The binder covers a face of β-sheet where aromatic and aliphatic side chains are bordered by charged and polar ones. This surface belongs to a DUF2963 domain-containing protein from Candidatus Phytoplasma solani, and the 71-residue minibinder meets it with a helix, a strand and adjoining loops.

Target sequence: MVRPLKTINNQRRIKKMQKAKEYQTINYQSDGKTINFIEEFDPSTDKPVKTTFYQSDGTTVDYISEFDPSTRKIVKVTNFQQDGTTVDSISDFDPSTGKKVKTINYRSDGTIIDIFNF

Starting binder: MELYEQDFERRRRSYLFIVERLPDGRLLVTAYDYDAGRYYSEVVDPEEIEDDYDAFIVAHLVYYNYLRNLR

Modelled complex:
């Protein structure tokens, strides 16, 4: 008797279908318990649209990437300082091309260092 | 053949994520560190990357392996 093998994509789709209201999955590092990133899904497309990446400790946020649900291209990256709570920078991207359009850099007190328009 | 290219910045360091198709059909995923002039690449099966979201996720994992190897 041969049992079907799961792929990582099948596992994500099955878990998402079973957890429709929660709409997220957790990716782990090779130890199977330290978080790499958490994916949040758009309920209308069943596709991931926001991914929170963690630092090596698996608890401190490193950065957050957001994606357009129809084009699947990146639209925003929020980078955090090493504390995982203080915003270091925010970059915006054109949802049709995926090209960067603006970056705002912040000081640790939340004031703006500079703004780049591309 | 390049399939995906994405600028990425973290803590004022600039990186480039690239996905290229190899002649055998597998994908070469590269995180390039502009400031250091270094890069790190891994080969993945084409099923791992179906769209730009997948490309970014796989490139991010390659980028983190690059960072881990810097010491």
């Amino acid at each position: 008797m041969v049992r079907p093998l799961k792929t990582i994509n099948n596992q994500r789709r099955i878990k998402k279908m079973q957890k429709a209201k929660e709409y997220q999955t957790i990716n782990y590092q090779s130890d199977g318990k330290t978080i790499n990133f958490i994916e949040e899904f758009d309920p209308s497309t069943d596709k991931p649209v926001k991914t929170t990446f963690y630092q090596s400790d698996g608890t401190t946020v490193d950065y957050i990437s957001e994606f357009d649900p129809s084009t699947r291209k990146i639209v925003k990256v929020t980078n955090f300082q090493q504390d995982g709570t203080t915003v270091d920078s925010i970059s915006d991207f054109d949802p049709s091309t995926g090209k960067k359009v603006k970056t705002i850099n912040y000081r640790s007190d939340g004031t703006i260092i500079d703004i780049f328009n591309f | 053949m390049e399939l995906y290219e994405q600028d990425f910045e973290r803590r004022r360091r600039s990186y480039l994520f690239i996905v290229e198709r190899l002649p055998d059909g597998r994908l070469l995923v590269t995180a390039y560190d502009y400031d250091a002039g270094r890069y790190y690449s891994e080969v993945v099966d084409p099923e791992e990357i179906e769209d730009d979201y997948d490309a970014f996720i796989v490139a991010h994992l390659v980028y983190y392996n690059y960072l881990r190897n810097l010491r």

Every structure and outcome here comes from computational prediction, with no assay behind it. Each variant is made from the best design so far and compared with it, and substitutions are carried forward only where stated.

## Position 56

Would Phe56Met be expected to disrupt binding? Yes, predicted binding is weaker. On the binder's helix, Phe56 rests against the target's Phe53, Tyr63, Ser65, Phe67 and Ile74. Methionine keeps only Phe67, suggesting that a flexible chain fills this site less well than a ring.

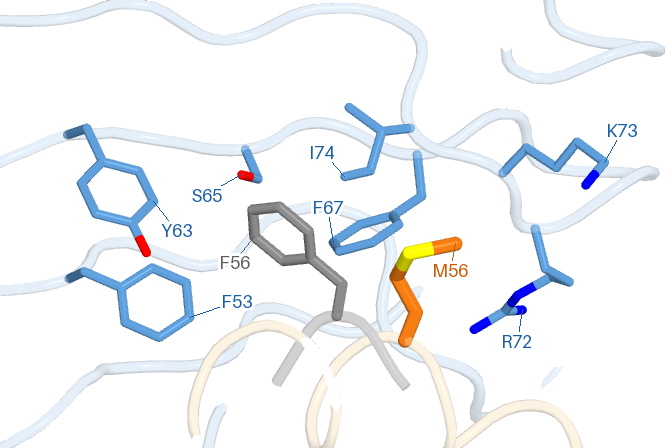
Phe56Met, with the old side chain gray, the new one orange, and target residues including Phe53, Phe67 and Ile74 blue. Here and below, any dashes link polar atoms that lie close in one sampled model; the description keeps to bonds found in a majority of the models.

## Positions 6 and 12

How does Gln6Trp + Arg12Tyr fare? Modelled binding is greatly impaired. The binder's strand loses the hydrogen bond from Gln6 to the backbone of target Gly98. In its loop, tyrosine only grazes target Asp88, where arginine forms a salt bridge. Either loss could be responsible.

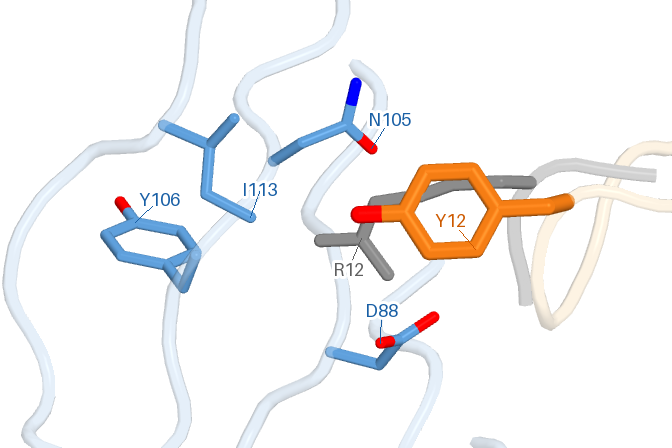
Arg12Tyr with target Asp88, Asn105, Tyr106 and Ile113.

## Positions 11 and 52

What does Arg11Glu + Asp52Asn do to binding? It weakens predicted binding. Glutamate in the binder's loop puts a negative charge near target Asp62, while asparagine on the helix still touches target Lys73 but forfeits the salt bridge. Both plausibly worsen the match of charges.

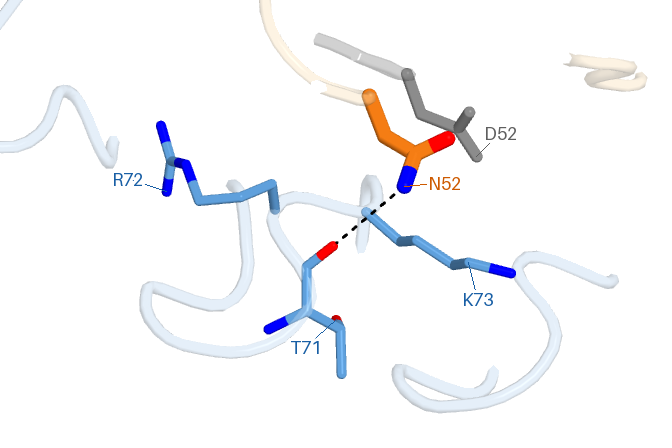
Asp52Asn with target Thr71, Arg72 and Lys73.

## Position 51

Does Asp51Glu enhance binding? No, computed binding falls sharply. This binder loop position loses its salt bridge to target Arg72, the binder shifts, and its Asp52 and Tyr53 lose polar contacts too. Since the charge is unchanged, side-chain length seems to matter.

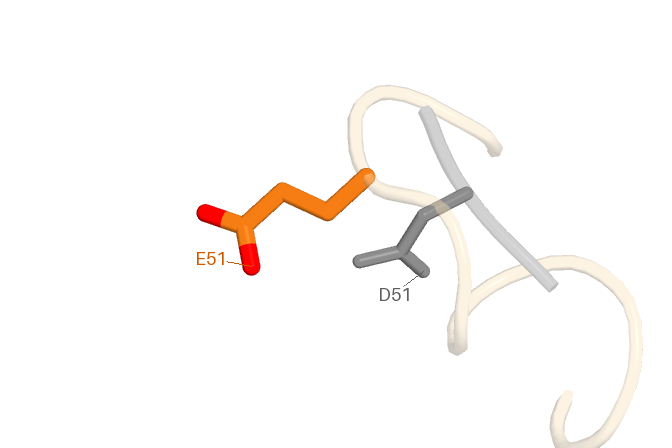
Asp51Glu, with the old binder superimposed on the new pose.

## Position 53

Could you tell me whether Tyr53Gln improves affinity? No, predicted affinity drops steeply. This helix tyrosine hydrogen-bonds to the target's Glu39 and Thr51 and lies against its Pro48, Phe67 and Arg72. Glutamine probably cannot cover as much, though the variant cannot be placed reliably enough to tell.

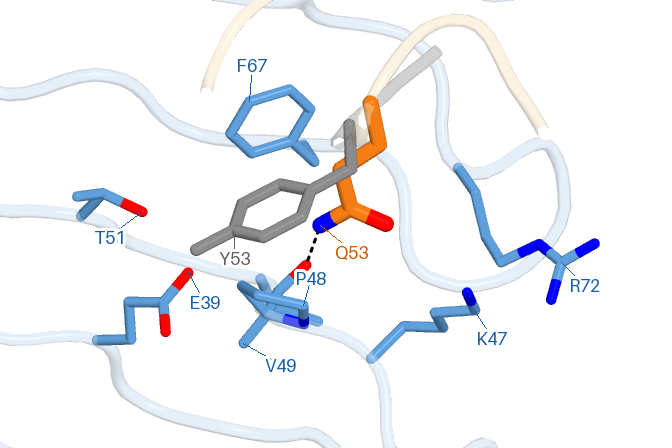
Tyr53Gln with target Glu39, Pro48, Thr51, Phe67 and Arg72.

## Positions 7 and 56

Would Asp7Gln + Phe56Val be expected to disrupt binding? Yes, severely, in the prediction. Binder strand position 7 only skims the target with either residue. Valine at 56 loses target Tyr63 and Ser65, and the binder moves. That fits a need for a ring, although neither substitution is tested alone.

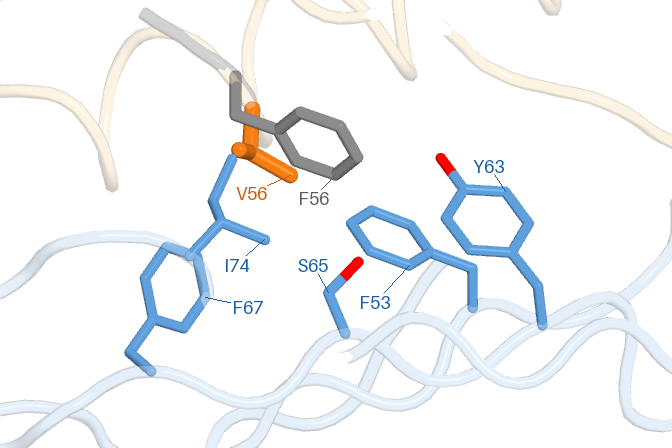
Phe56Val with target Phe53, Tyr63, Ser65, Phe67 and Ile74.

## Position 11

What is the outcome of Arg11Leu? Predicted binding is badly impaired. The binder's loop arginine leans on target Gln82, and with leucine no dependable arrangement of the complex emerges. That modest contact does not explain so large a loss.

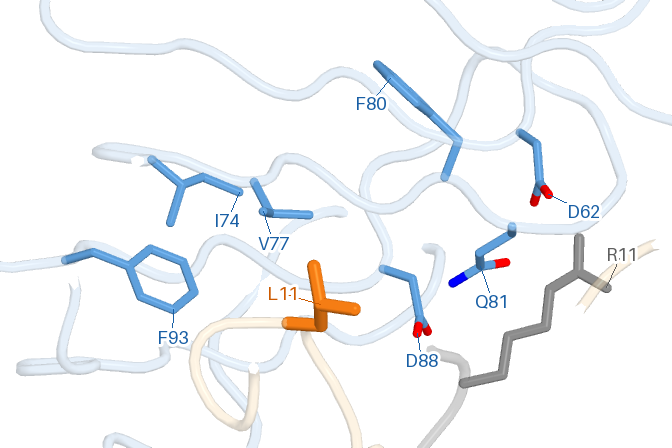
Arg11Leu overlaid on the earlier design's pose, with target Asp62, Phe80, Gln81 and Asp88.

## Position 56

What does Phe56Glu do to binding? It weakens modelled binding. Of the ring's target partners, glutamate retains only Phe67. A carboxylate is likely a poor match for this largely nonpolar patch.

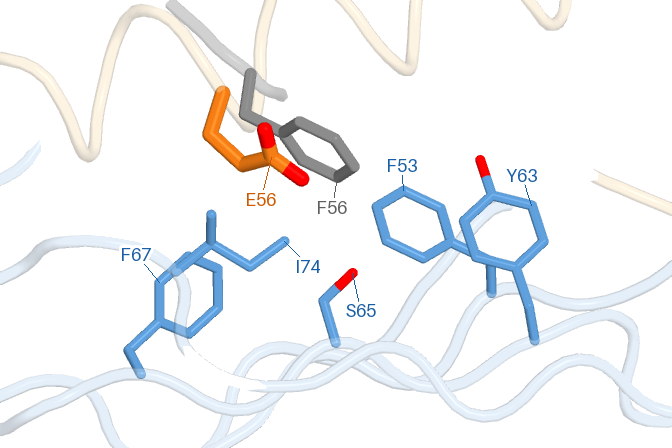
Phe56Glu with target Phe53, Tyr63, Ser65, Phe67 and Ile74.

## Positions 6 and 57

Does Gln6Phe + Ile57Gln enhance binding? No, it reduces predicted binding. Phenylalanine loses the binder strand's bond to target Gly98. On the helix, glutamine trades packing against the target's Phe37, Thr51 and Phe53 for hydrogen bonds to its Glu39 and Thr51. These apparently fail to offset the combined losses.

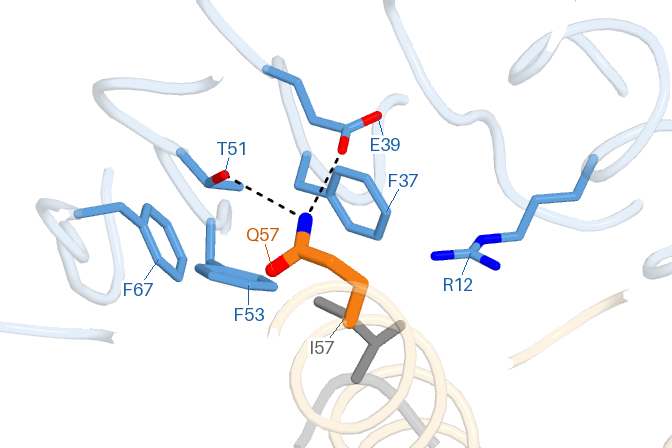
Ile57Gln with target Phe37, Glu39, Thr51 and Phe53.

## Position 51

Can you say whether Asp51Trp improves affinity? No, computed affinity drops. Tryptophan finds no lasting partner, the salt bridge to target Arg72 disappears, and the binder shifts. As with glutamate, the result suggests that this spot prefers a short acidic side chain.

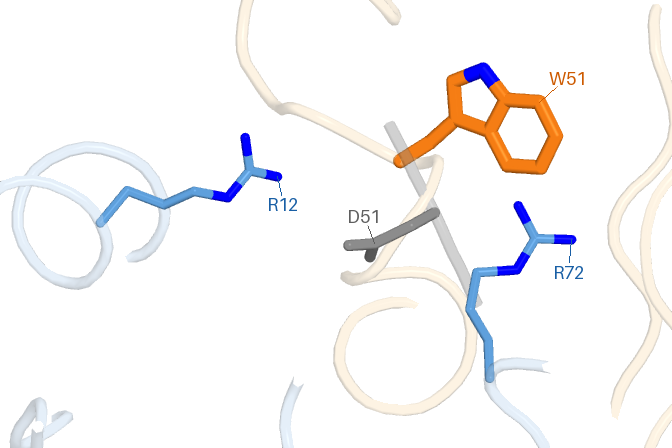
Asp51Trp with target Arg12 and Arg72, the old binder superimposed on the new pose.

## Positions 53 and 57

Would Tyr53Gln + Ile57Tyr be expected to disrupt binding? Yes, predicted binding is far weaker. Glutamine stays against target Pro48, Phe67 and Arg72, while the new tyrosine takes over the hydrogen bonds to target Glu39 and Thr51 but lacks isoleucine's contact with target Phe37. With so much preserved, the contacts leave the size of the drop unexplained.

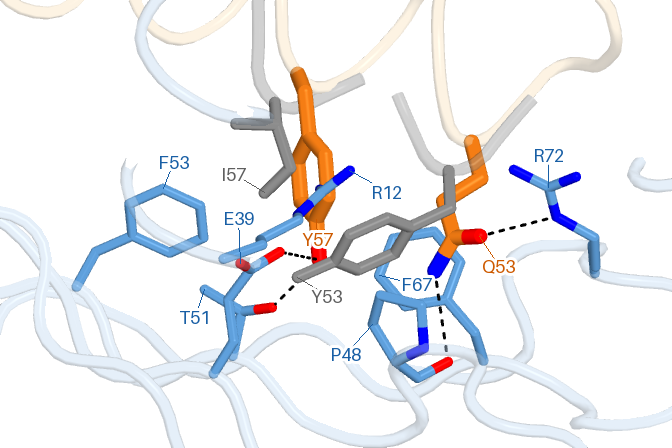
Tyr53Gln + Ile57Tyr with target Glu39, Pro48, Thr51, Phe67 and Arg72.

## Positions 8 and 56

How does Phe8Pro + Phe56Trp fare? Modelled binding is greatly impaired. Both original rings touch target Tyr63, but the variant's placement is too uncertain to assign contacts. Proline may distort the binder's strand, and tryptophan may crowd the helix's site.

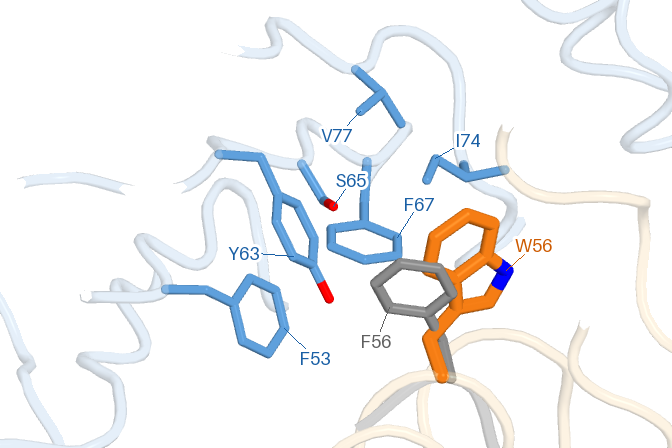
Phe56Trp with target Phe53, Tyr63, Phe67 and Ile74.

## Position 61

What does Leu61Ile do to binding? It strengthens predicted binding greatly and is carried forward. This helix position keeps its contact with target Phe37 and adds target Ile8. Elsewhere, binder Arg10 and Tyr63 both gain contact with the target's Tyr63, though some other contacts lapse. Isoleucine's different branching may seat the helix better.

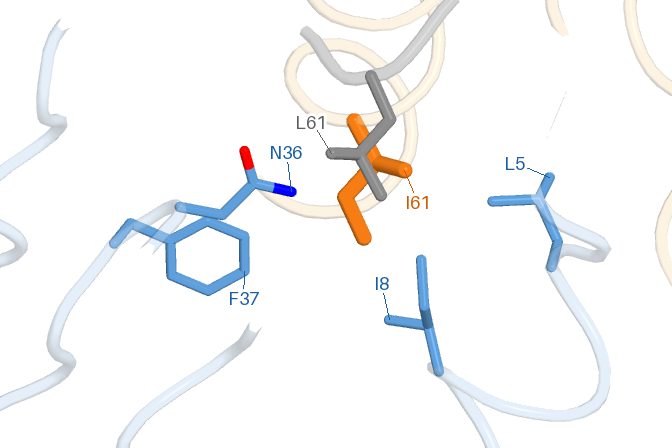
Leu61Ile with target Leu5, Ile8, Asn36 and Phe37.

## Positions 9 and 12

Does Glu9His + Arg12Tyr enhance binding? No, it reduces computed binding. Histidine preserves the binder strand's backbone hydrogen bond to target Asn79, but tyrosine gives up arginine's contacts with target Asp88, Asn105 and Tyr106. Both variants containing Arg12Tyr fare worse, which casts suspicion on it without isolating it.

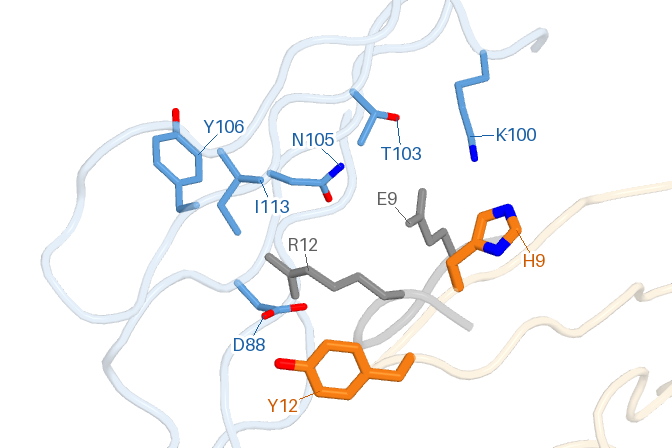
Glu9His + Arg12Tyr with target Asp88, Lys100, Asn105 and Tyr106.

## Positions 10 and 53

Could you tell me whether Arg10Trp + Tyr53Arg improves affinity? No, predicted affinity drops sharply. Tryptophan on the strand still touches target Asp62 and Tyr63, without the salt bridge. Arginine leaves the tyrosine's site to pair with target Asp46, and the binder shifts. The new pairing appears to be poor compensation.

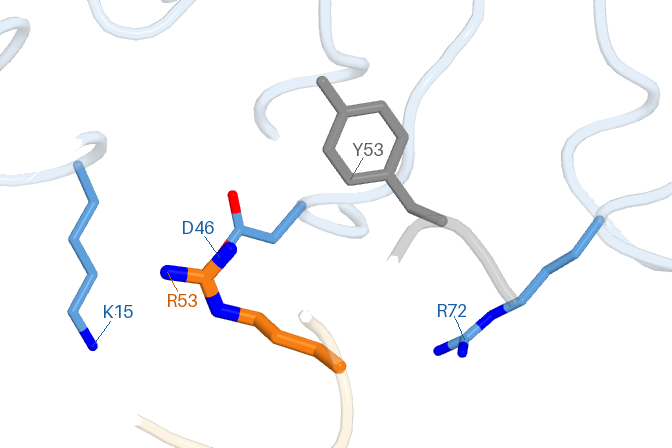
Tyr53Arg with target Lys15, Asp46 and Arg72, the old binder superimposed on the new pose.

## Positions 56 and 71

Would Phe56Tyr + Arg71Gln be expected to disrupt binding? No, it enhances predicted binding, and both substitutions are kept. Tyrosine preserves the ring's packing and adds a hydrogen bond to target Ser65. The binder's terminal residue 71 has no stable target contact either way, so tyrosine is the likelier contributor, though it is not tested alone.

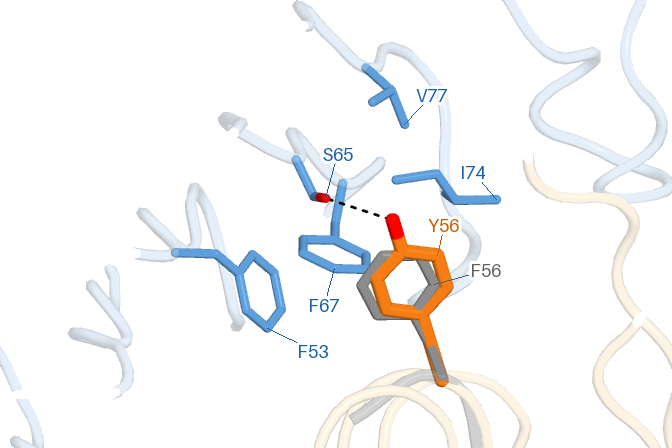
Phe56Tyr with target Phe53, Ser65, Phe67 and Ile74.

## Positions 9 and 64

What is the outcome of Glu9Gln + Tyr64Arg? Modelled binding improves, and both are carried forward. Glutamine exchanges a salt bridge with target Lys100 for a hydrogen bond to target Asn105. On the helix, arginine keeps contact with target Phe53 and the Tyr54 backbone, bonds to target Asn36, and replaces a hydrogen bond to target Asp62 with a salt bridge. Either change could supply the gain.

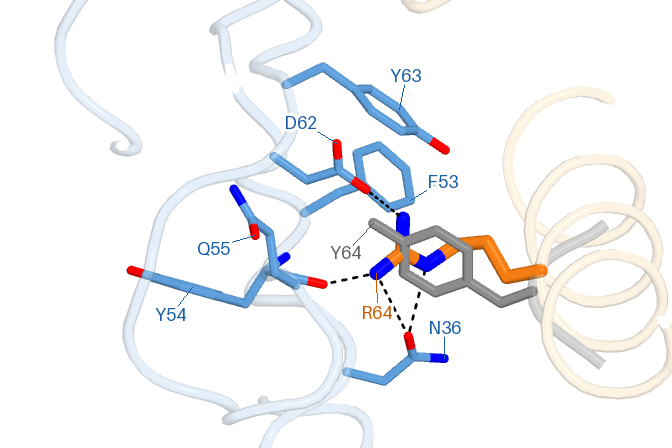
Tyr64Arg with target Asn36, Phe53, Tyr54 and Asp62.

## Positions 8 and 64

What does Phe8Pro + Arg64Ser do to binding? It weakens predicted binding greatly. Proline touches target Thr103 in place of Tyr63 and Val77, serine retains only the bond to target Asn36, and the binder moves. A disturbed strand and the lost salt bridge may both contribute.

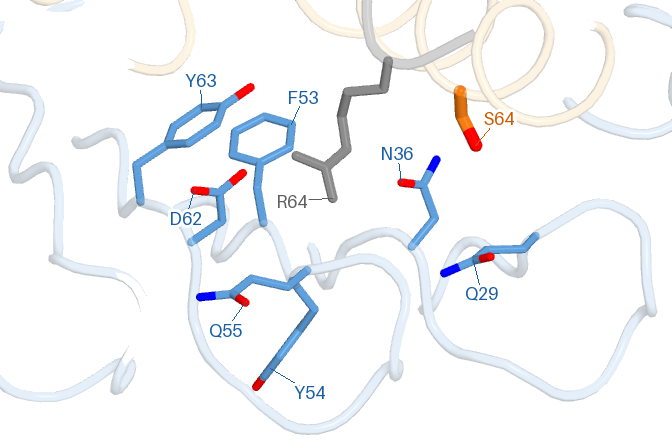
Arg64Ser with target Asn36, Phe53, Tyr54 and Asp62.

## What the target wants

The best design overall carries Glu9Gln + Phe56Tyr + Leu61Ile + Tyr64Arg + Arg71Gln. Its interface is modelled with confidence, and it is predicted to bind far better than the starting design.

Final binder: MELYEQDFQRRRRSYLFIVERLPDGRLLVTAYDYDAGRYYSEVVDPEEIEDDYDAYIVAHIVYRNYLRNLQ

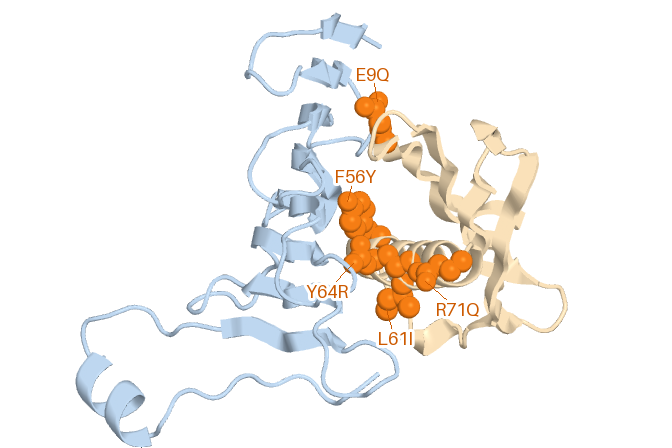
The final complex, with the target pale blue, the binder pale orange and side chains that differ from the start as orange spheres.

The predictions favor a binder helix that lays aromatic and branched side chains on the sheet: Tyr53 beside target Pro48 and Phe67, Tyr56 reaching target Ser65, and Ile57 and Ile61 against target Phe37. Only isoleucine at 61 shows its benefit in isolation.

Around this core, they favor matched charges, with binder Asp51 and Asp52 facing target Arg72 and Lys73, and binder Arg10, Arg11 and Arg64 around target Asp62. The binder's Phe8 adds nonpolar packing, while its Gln9 and Arg12 meet target Asn105.

They argue against methionine, glutamate and probably valine at binder position 56, and against replacing Tyr53, Arg11 or Asp51, where even glutamate is costly. Proline at 8, tyrosine at 12 and aromatic residues at 6 also look unfavorable, though that evidence comes only from paired substitutions.